# Designing a nanobody against Cas2

A tryptophan on one of the helices of Cas2 sits at the center of this binding site, surrounded by side chains from the nanobody's framework and all three CDRs. The target is the CRISPR-associated endoribonuclease Cas2 from Actinomycetota, and the binder is a 124-residue VHH.

Target sequence: MRTRYLLCYDVRDASRLRRTAKVAETWGYRLQYSIFICDLSAMERAWLERSLREVLDLGADYAVLVDLGPPGRSSAGRITWVSGSARLPAPGEATVV

Starting binder: QVQLQQSGGGLVQAGGSLRLSCAASGRTSSIKAAGWFRQAPGKEREFVGGIYRSTGLTTYADSVRGRFTISRDDAKATVYLQMNSLKPEDTAVYYCATYVTVYSGGGRIFEEIWGQGTQVTVSS

The two are predicted to dock like this:
């Protein structure tokens, strides 16, 4: 079972920013430069969090994961598009084999 | 598609070492990360450690940091888990998993592929 998260980070160093983005791109769909939608199991979330701690400067950088609930109608209802919209991954796309 | 074949494992005395292997076949170029997980009897499956393909970054659970090392052989599409200084509490079924990204219909599809599992038993 996966939960949809909004991952947001603020990293000022160019090298750390690049490394952080590559970790985030492994797990998520990019909405903006430093904002991703990630559908994660509990184990995958733990892995992502540990990975972020390895690449961030914990004294200087910010990173948050916001729980949006299960992918689909529940998580879509928690997002209000004030301007524009992005096409988010549909629930179940990760099960295509 | 990606298929995984695990090897290694077995019975070892406390303080000993083992190396587990996870060989991938098929569309291995789509693999973005590989991880090791374990499940002890009566417990939930837990993350042990992982490696990112593009950066080579390795990450470990606190319980194994300093004792376990992940490496890879890109030519063989194989990821290894070197387990040193083994303890009875490391006894579990160990699984490898790979995480692939495929693009379909203008969207990113995230897929996980699991190996069959291998038993590691550490005796005192």
């Amino acid at each position: 079972m996966r939960t949809r998260y909004l991952l947001c980070y603020d990293v000022r160093d160019a090298s750390r920013l690049r490394r952080t983005a590559k970790v985030a791109e492994t797990w998520g769909y990019r909405l903006q430069y430093s904002i991703f939608i990630c559908d994660l199991s509990a184990m995958e979330r733990a892995w992502l969090e540990r990975s972020l701690r390895e690449v961030l400067d914990l004294g200087a950088d910010y990173a948050v994961l916001v729980d949006l609930g299960p992918p689909g109608r529940s998580s879509a209802g928690r997002i209000t598009w004030v301007s524009g919209s992005a096409r988010l991954p549909a629930p179940g796309e990760a099960t295509v084999v | 598609q990606v298929q995984l074949q695990q090897s290694g494992g077995g019975l070892v005395q406390a303080g000993g070492s083992l190396r587990l292997s996870c060989a991938a076949s098929g569309r291995t170029s789509s693999i973005k990360a590989a991880g090791w997980f374990r499940q002890a009897p009566g417990k939930e499956r837990e993350f042990v450690g992982g490696i990112y393909r593009s950066t080579g970054l390795t990450t470990y659970a606190d319980s194994v940091r300093g004792r376990f090392t992940i490496s890879r052989d890109d030519a063989k599409a194989t990821v290894y888990l070197q387990m040193n200084s083994l303890k009875p509490e490391d006894t579990a079924v160990y699984y490898c998993a790979t995480y692939v990204t495929v693009y379909s219909g203008g969207g990113r599809i995230f897929e996980e592929i699991w190996g069959q599992g291998t038993q590691v038993t550490v005796s005192s």

That tryptophan is target W47. The site also takes in a second tryptophan, W27, neighboring helical residues and the target's C-terminal tail. Numbering runs sequentially along each chain and follows no antibody scheme.

Nothing here is measured in a lab: the structures are computed, and each effect is judged from a prediction. Every swap is made in the binder, on the best design so far, called the working design.

## 1. G106I

Binder G106, in CDR3, only grazes target R87. The G106I swap is predicted to be neutral for affinity. The isoleucine rests against target R87 and E93, but covering these flexible, charged side chains probably offers little hydrophobic gain. The working design keeps G106.

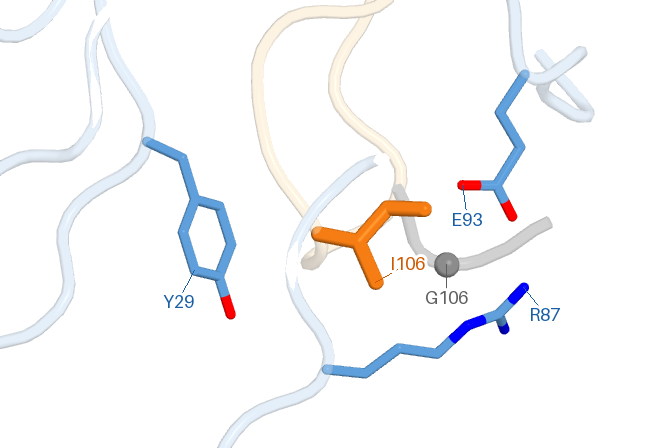
G106I near target Y29, R87 and E93, with the old side chain in gray, the new one in orange and target residues in blue. The close-ups each come from a single predicted structure, whose polar contacts are dashed; a bond that most other predictions lack is treated as absent in the text.

## 2. G105N

The backbone of CDR3 residue G105 hydrogen-bonds to target R87. The predicted affinity of the G105N variant comes out even with that of the working design. The asparagine hardly reaches R87, and binder R108 loses its hydrogen bond to the target E25 backbone. Neither bond seems essential, and the swap is not kept.

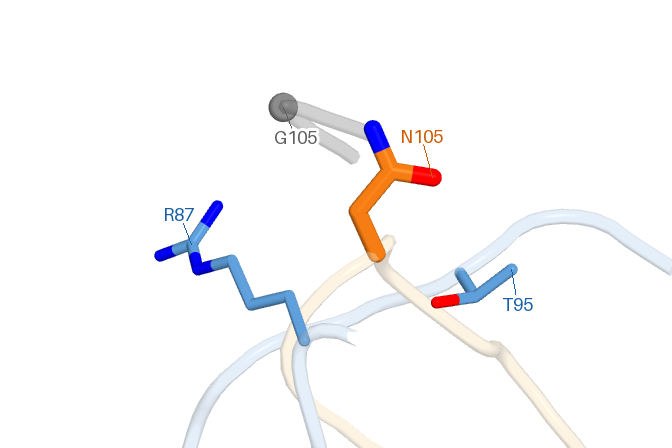
G105N with target R87 and T95.

## 3. Y52R

Y52, in CDR2, lies against target V23, T26, W27, W47 and S51, and hydrogen-bonds to the last three. Swapping it for arginine sharply weakens predicted affinity. The variant has no reliably modelled binding position, so its contacts cannot be read. A flexible, charged chain probably cannot replace a flat ring that both fills the space by the tryptophans and carries a hydroxyl. Y52 stays.

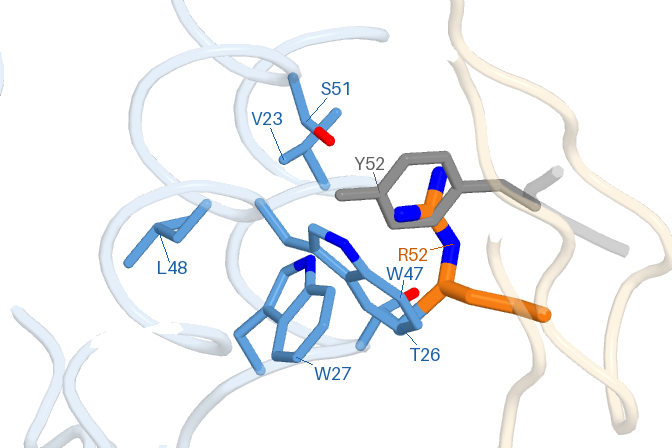
Y52R with target V23, T26, W27, W47, L48 and S51.

## 4. R108K

R108, in CDR3, hydrogen-bonds to the backbone of target E25. With R108K, computed affinity appears about the same as the working design's. Lysine keeps that bond, adds one to the target G28 backbone and leans on target G28 and Y29. Either long, basic side chain seems to serve here, and R108 is retained.

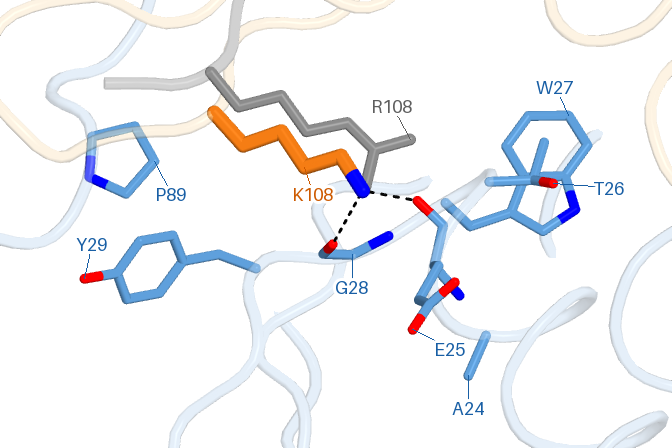
R108K with target E25, G28 and Y29.

## 5. T59R

T59, in CDR2, sits against target R50 and hydrogen-bonds to target S51. T59R greatly weakens predicted binding, and no dependable arrangement of the complex emerges. Arginine is likely too long for a spot that threonine fits, and it would also bring a positive charge up to R50. The swap is dropped.

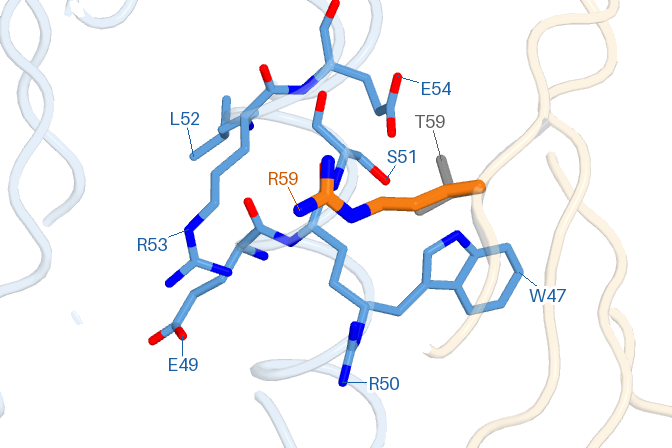
T59R, overlaid on the earlier design's pose, with target W47, R50, S51 and E54.

## 6. T59S and F110E

This variant changes both T59, which contacts target R50 and S51, and CDR3 residue F110, which lies against target W27. With T59S and F110E together, predicted affinity falls relative to the working design.

Serine keeps the R50 contact and the S51 hydrogen bond, while glutamate leaves W27 for target A94. The binder shifts, bringing its R108 onto A94 and away from the target E25 backbone. Binder Y52 loses its contact with target V23 and its hydrogen bond to W47. A charge may be unwelcome beside W27, but the two effects cannot be separated. Neither swap is kept.

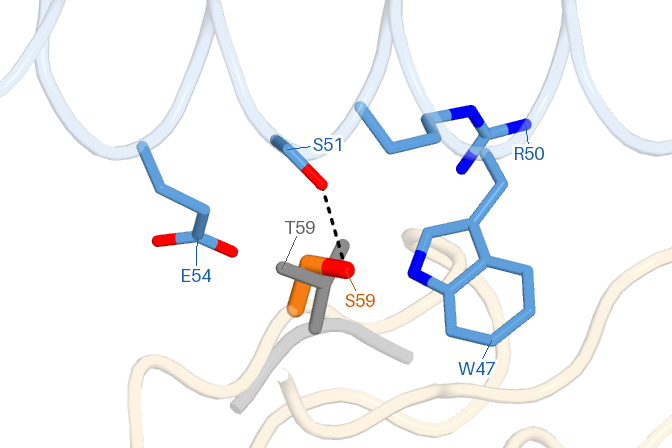
T59S with target W47, R50, S51 and E54.

## 7. L57V

L57, in CDR2, makes a hydrophobic contact with target V55. The L57V swap reduces predicted affinity. Valine only brushes target E54 and V55, and binder framework residue W114 loses contact with target M43. The shorter side chain probably lacks the reach to cover V55, so L57 stays.

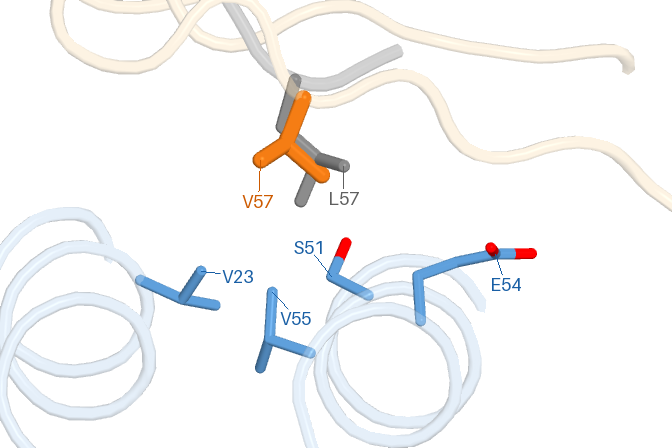
L57V with target V23, S51, E54 and V55.

## 8. G50A

Binder G50, in CDR2, makes only glancing contact with target W47. Set against the working design, the G50A variant comes out far behind in predicted affinity. Its placement on the target is too uncertain to interpret. Glycine may leave room for the W47 ring that even a methyl group would take away. G50 is retained.

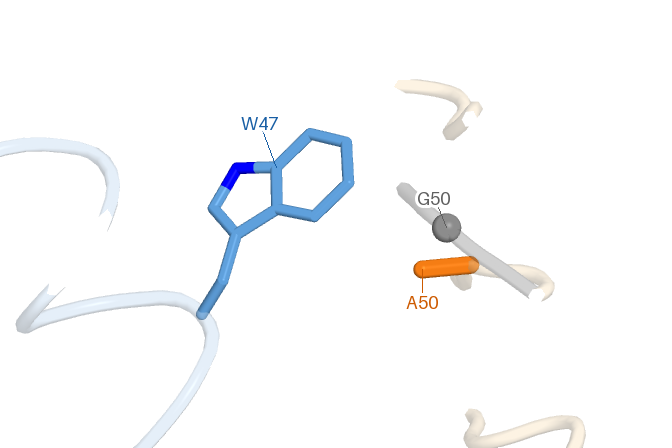
G50A with target W47.

## 9. F110I

F110 rests its ring against target W27. Swapping it for isoleucine leaves predicted affinity about as it is. The isoleucine has no consistent contact with the target, which suggests that the phenylalanine contributes little on balance. The working design is unchanged.

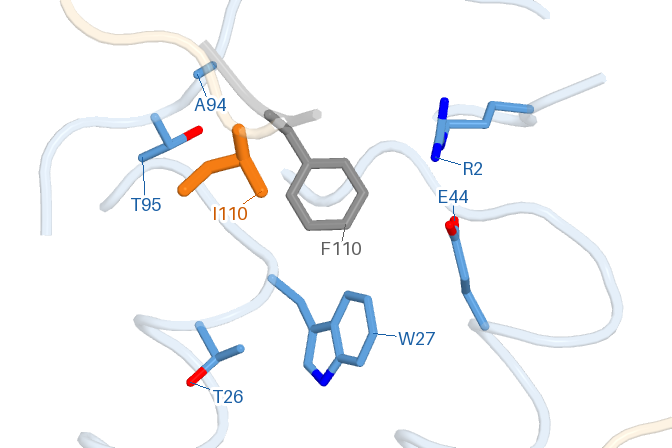
F110I with target R2, T26, W27, E44 and A94.

## 10. F110L

The same phenylalanine beside target W27 now becomes leucine. The F110L variant's predicted affinity is higher than the working design's. Leucine holds the W27 contact, and binder Y99 gains a hydrogen bond to target E44. Slimmer than phenylalanine and branched farther from the backbone than isoleucine, leucine may reach W27 while letting its neighbors settle. F110L enters the working design.

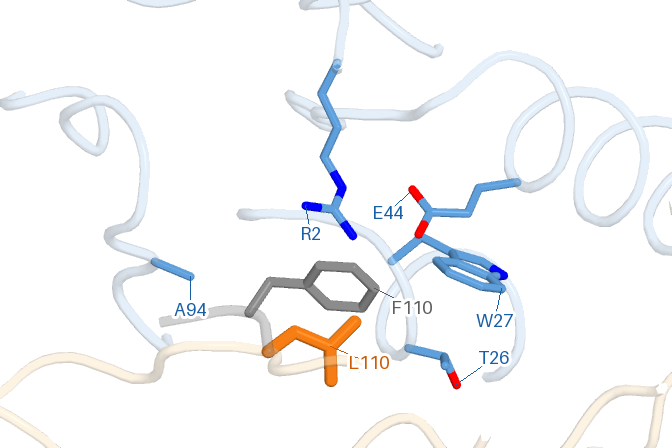
F110L with target R2, T26, W27, E44 and A94.

## 11. A33I

A33, in CDR1, sits against target W47. A33I weakens modelled binding by a large margin. Isoleucine reaches target T26 and W27 as well as W47, but binder Y52 no longer packs against either tryptophan, and binder T59 parts from target R50. The added bulk seems to win its own contacts at the expense of more valuable ones. A33 stays.

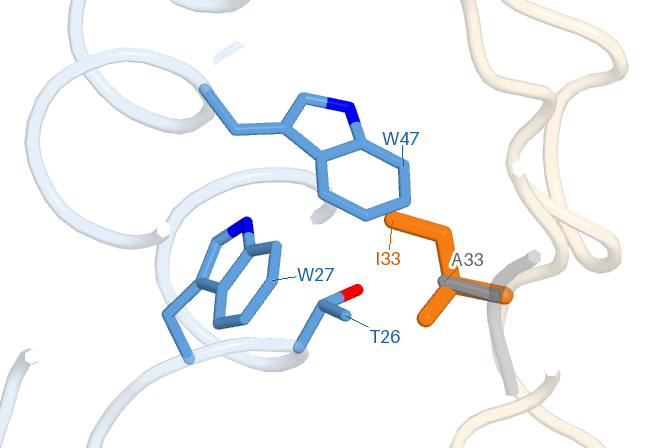
A33I with target T26, W27 and W47.

## 12. L110W

L110 is in contact with target W27. In the L110W variant, predicted affinity drops far below that of the working design. The new ring lies against target T26 and W27 and hydrogen-bonds to the T26 backbone, while binder V102 meets target T95. However, the hydrogen bonds from binder Y99 to target E44 and from binder R108 to target E25 disappear. Tryptophan is probably too large to fit without rearranging CDR3, and L110 is retained.

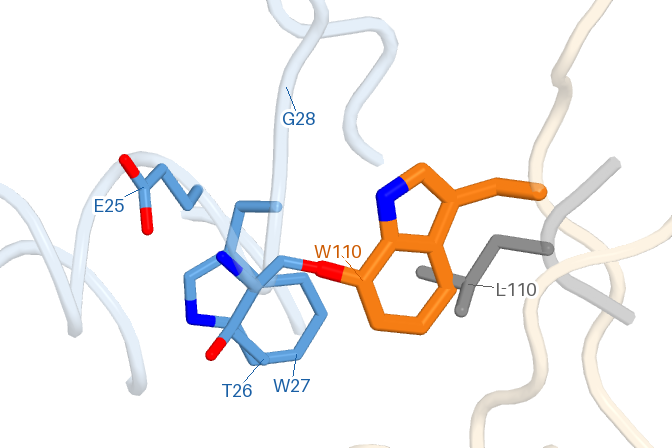
L110W with target E25, T26, W27 and G28.

## 13. E112S

E112, in CDR3, forms a salt bridge with target R2 but also sits near the like charge of target E44. The E112S swap enhances predicted affinity. Serine scarcely touches either residue. New contacts appear along the target's tail, where binder R27, V102 and I109 meet V97, A94 and P89, respectively. Relieving the repulsion from E44 plausibly outweighs losing the salt bridge. E112S is carried forward.

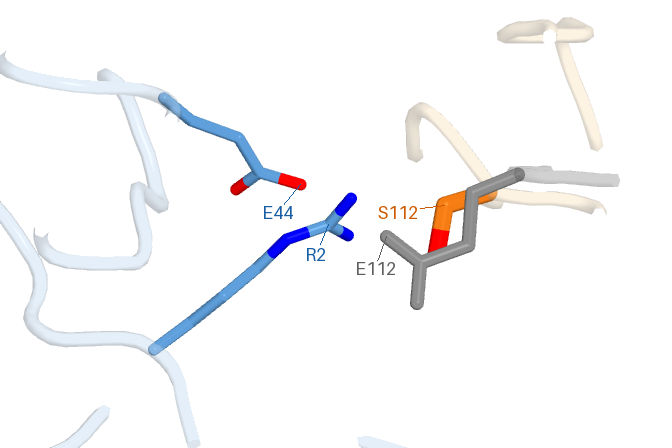
E112S with target R2 and E44.

## 14. V100G and G107R

Neither V100 nor G107, both in CDR3, has a lasting contact with the target. The variant with V100G and G107R comes out ahead of the working design in predicted affinity.

G100 remains out of contact, while R107 lies along target E93 and forms a salt bridge with it, despite the nearby positive charge of target R87. The binder repositions: its R108 pairs backbone to backbone with target A94, and its I109 settles against target G92 and E93. Binder R27 and V102 lose their new tail contacts, and R108 loses its bond to target E25. The salt bridge may anchor the tail and the glycine may let CDR3 bend, but neither swap is tested alone. Both join the working design.

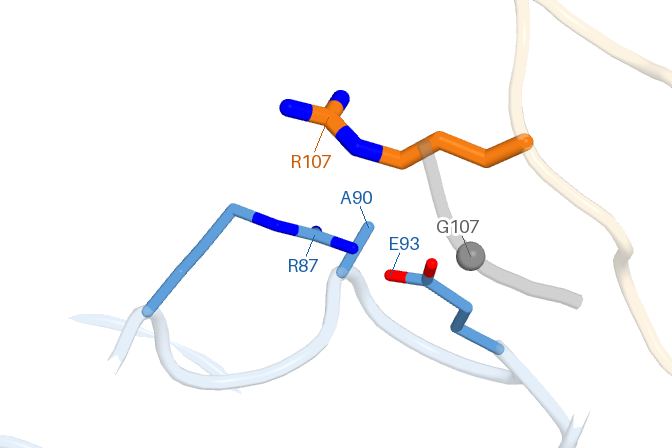
G107R with target R87, A90 and E93.

## 15. I51V

Binder I51, in CDR2, is at the very edge of contact with target W47. Swapping it for valine weakens predicted affinity. Valine is just as marginal a contact, though binder F47 loses touch with target A46, and binder Y99 loses its hydrogen bond to target E44. The contacts do not clearly explain the drop, which may reflect packing within the nanobody. I51 stays.

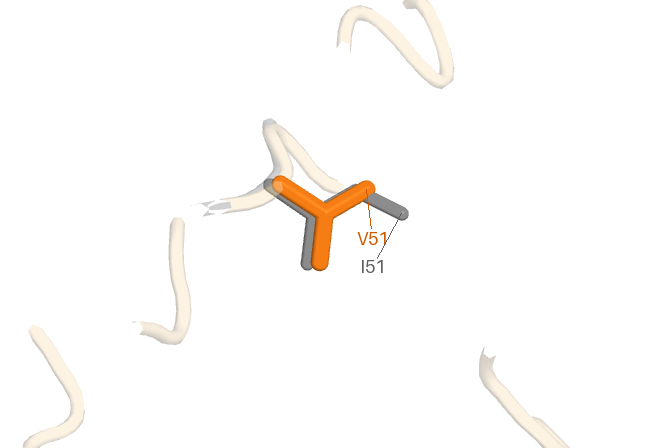
I51V, with no target residue near enough to be drawn.

## 16. Y99I

Y99, in CDR3, lies against target W27, E44 and W47 and hydrogen-bonds to E44. The Y99I variant's computed affinity looks about the same as the working design's.

Isoleucine still touches both tryptophans. Binder S112 takes over hydrogen bonding to E44, and binder L110 contacts target R2, partly through a backbone hydrogen bond. Meanwhile, binder F47 leaves target A46, and binder Y52 loses its packing against W27 and its hydrogen bond to W47. Gains and losses appear to cancel, and Y99 is retained.

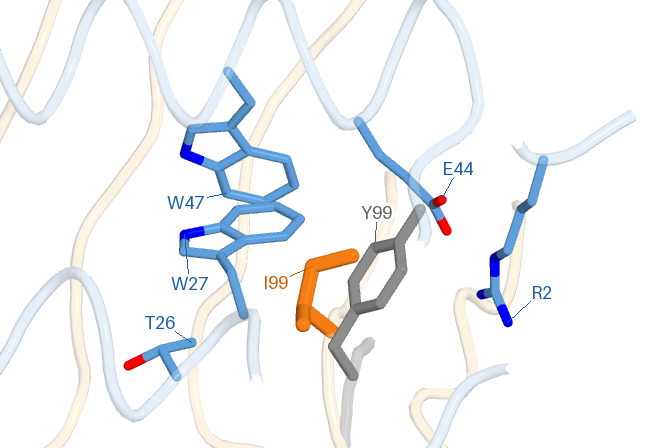
Y99I with target R2, T26, W27, E44 and W47.

## 17. T59F

T59 rests against target R50 and S51 and hydrogen-bonds to S51. T59F severely weakens predicted binding. Phenylalanine lies against target S51, E54 and V55 but cannot make that hydrogen bond. Binder Y52 loses its hold on target W47, and binder F47 leaves target A46. New contacts from binder K32 and Y99 to target T26, and from binder L110 to target A94, do not compensate. As with arginine, a large side chain probably disrupts the close fit against this helix. T59 stays.

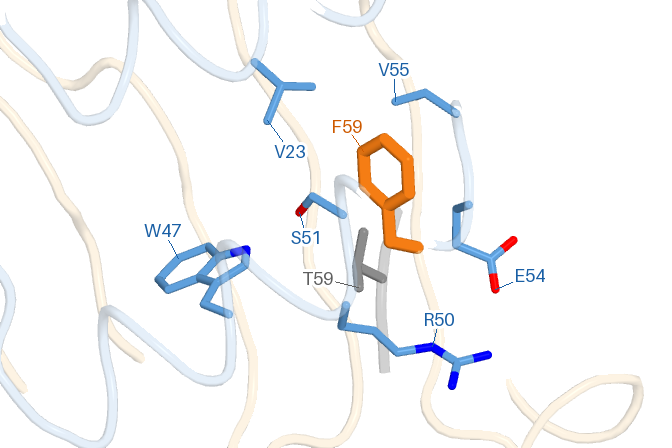
T59F with target W47, R50, S51, E54 and V55.

## 18. Y52K

In the working design, Y52 nestles among target T26, W27, W47 and S51, hydrogen-bonding to all but T26. The Y52K variant has greatly decreased predicted affinity, and no trustworthy model of its complex results. Like arginine, lysine offers a flexible, charged chain where the site seems to need an aromatic ring. The swap is not kept.

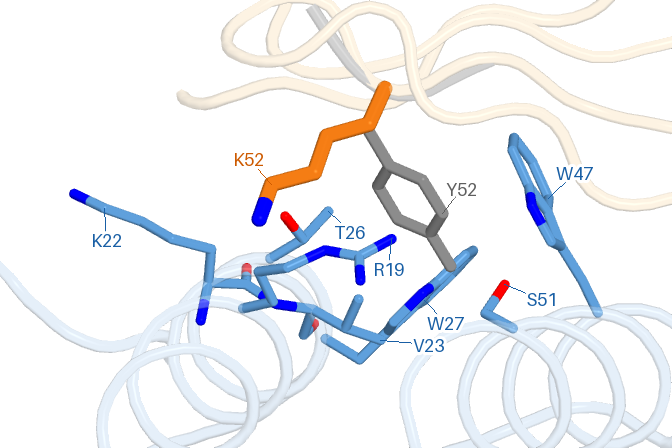
Y52K, overlaid on the earlier design's pose, with target V23, T26, W27, W47 and S51.

## The resulting design

The best design comes from variant 14 and carries V100G, G107R, F110L and E112S, all in CDR3. It is predicted to bind far better than the starting nanobody, and its interface is modelled with confidence.

Final binder: QVQLQQSGGGLVQAGGSLRLSCAASGRTSSIKAAGWFRQAPGKEREFVGGIYRSTGLTTYADSVRGRFTISRDDAKATVYLQMNSLKPEDTAVYYCATYGTVYSGGRRILESIWGQGTQVTVSS

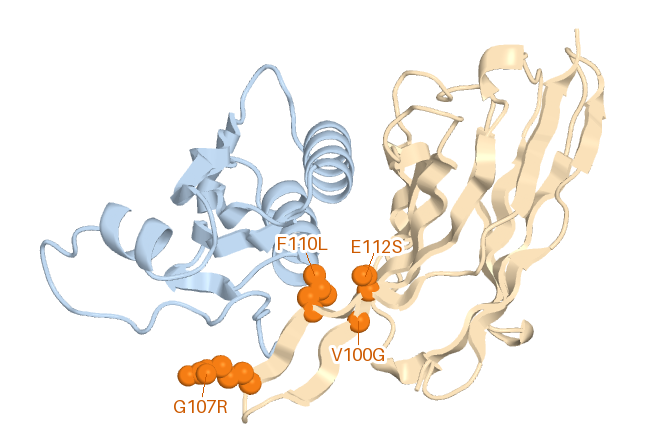
The whole final complex, with the target in pale blue, the binder in pale orange and the side chains that differ from the start as orange spheres.

## What Cas2 wants from a binder

The predictions favor a close fit around target W47 and W27. Binder Y52 is central, supplying both a ring and hydrogen bonds, and neither arginine nor lysine can replace it. Nearby, the models prefer glycine at binder position 50, alanine at 33 and a small, hydrogen-bonding threonine at 59. Leucine at 57 reaches target V55, and isoleucine at 51 is favored over valine. Position 99 accepts tyrosine or isoleucine against the tryptophans.

The framework also contributes in the final model, though no swap tests it. Binder F37, R45 and W114 cover target M43, and binder F37 and F47 flank target W47. Binder D62 and R65 form salt bridges with target R50 and E54, respectively.

In CDR3, the predictions favor leucine at 110 beside target W27 and a small, neutral residue at 112 near target E44. They also favor G100 and R107 as a pair, with the arginine meeting target E93 and the loop hydrogen-bonding to the backbone of the target's tail. Positions 105, 106 and 108 tolerate the swaps tried, without gain.

The changes to avoid, by these predictions, are added bulk at binder positions 33, 50 and 59, tryptophan at 110, a basic side chain at 52, shortening 51 or 57 to valine, and glutamate next to target E44. Extra contacts from one side chain are of little use if they disturb the fit around the two tryptophans.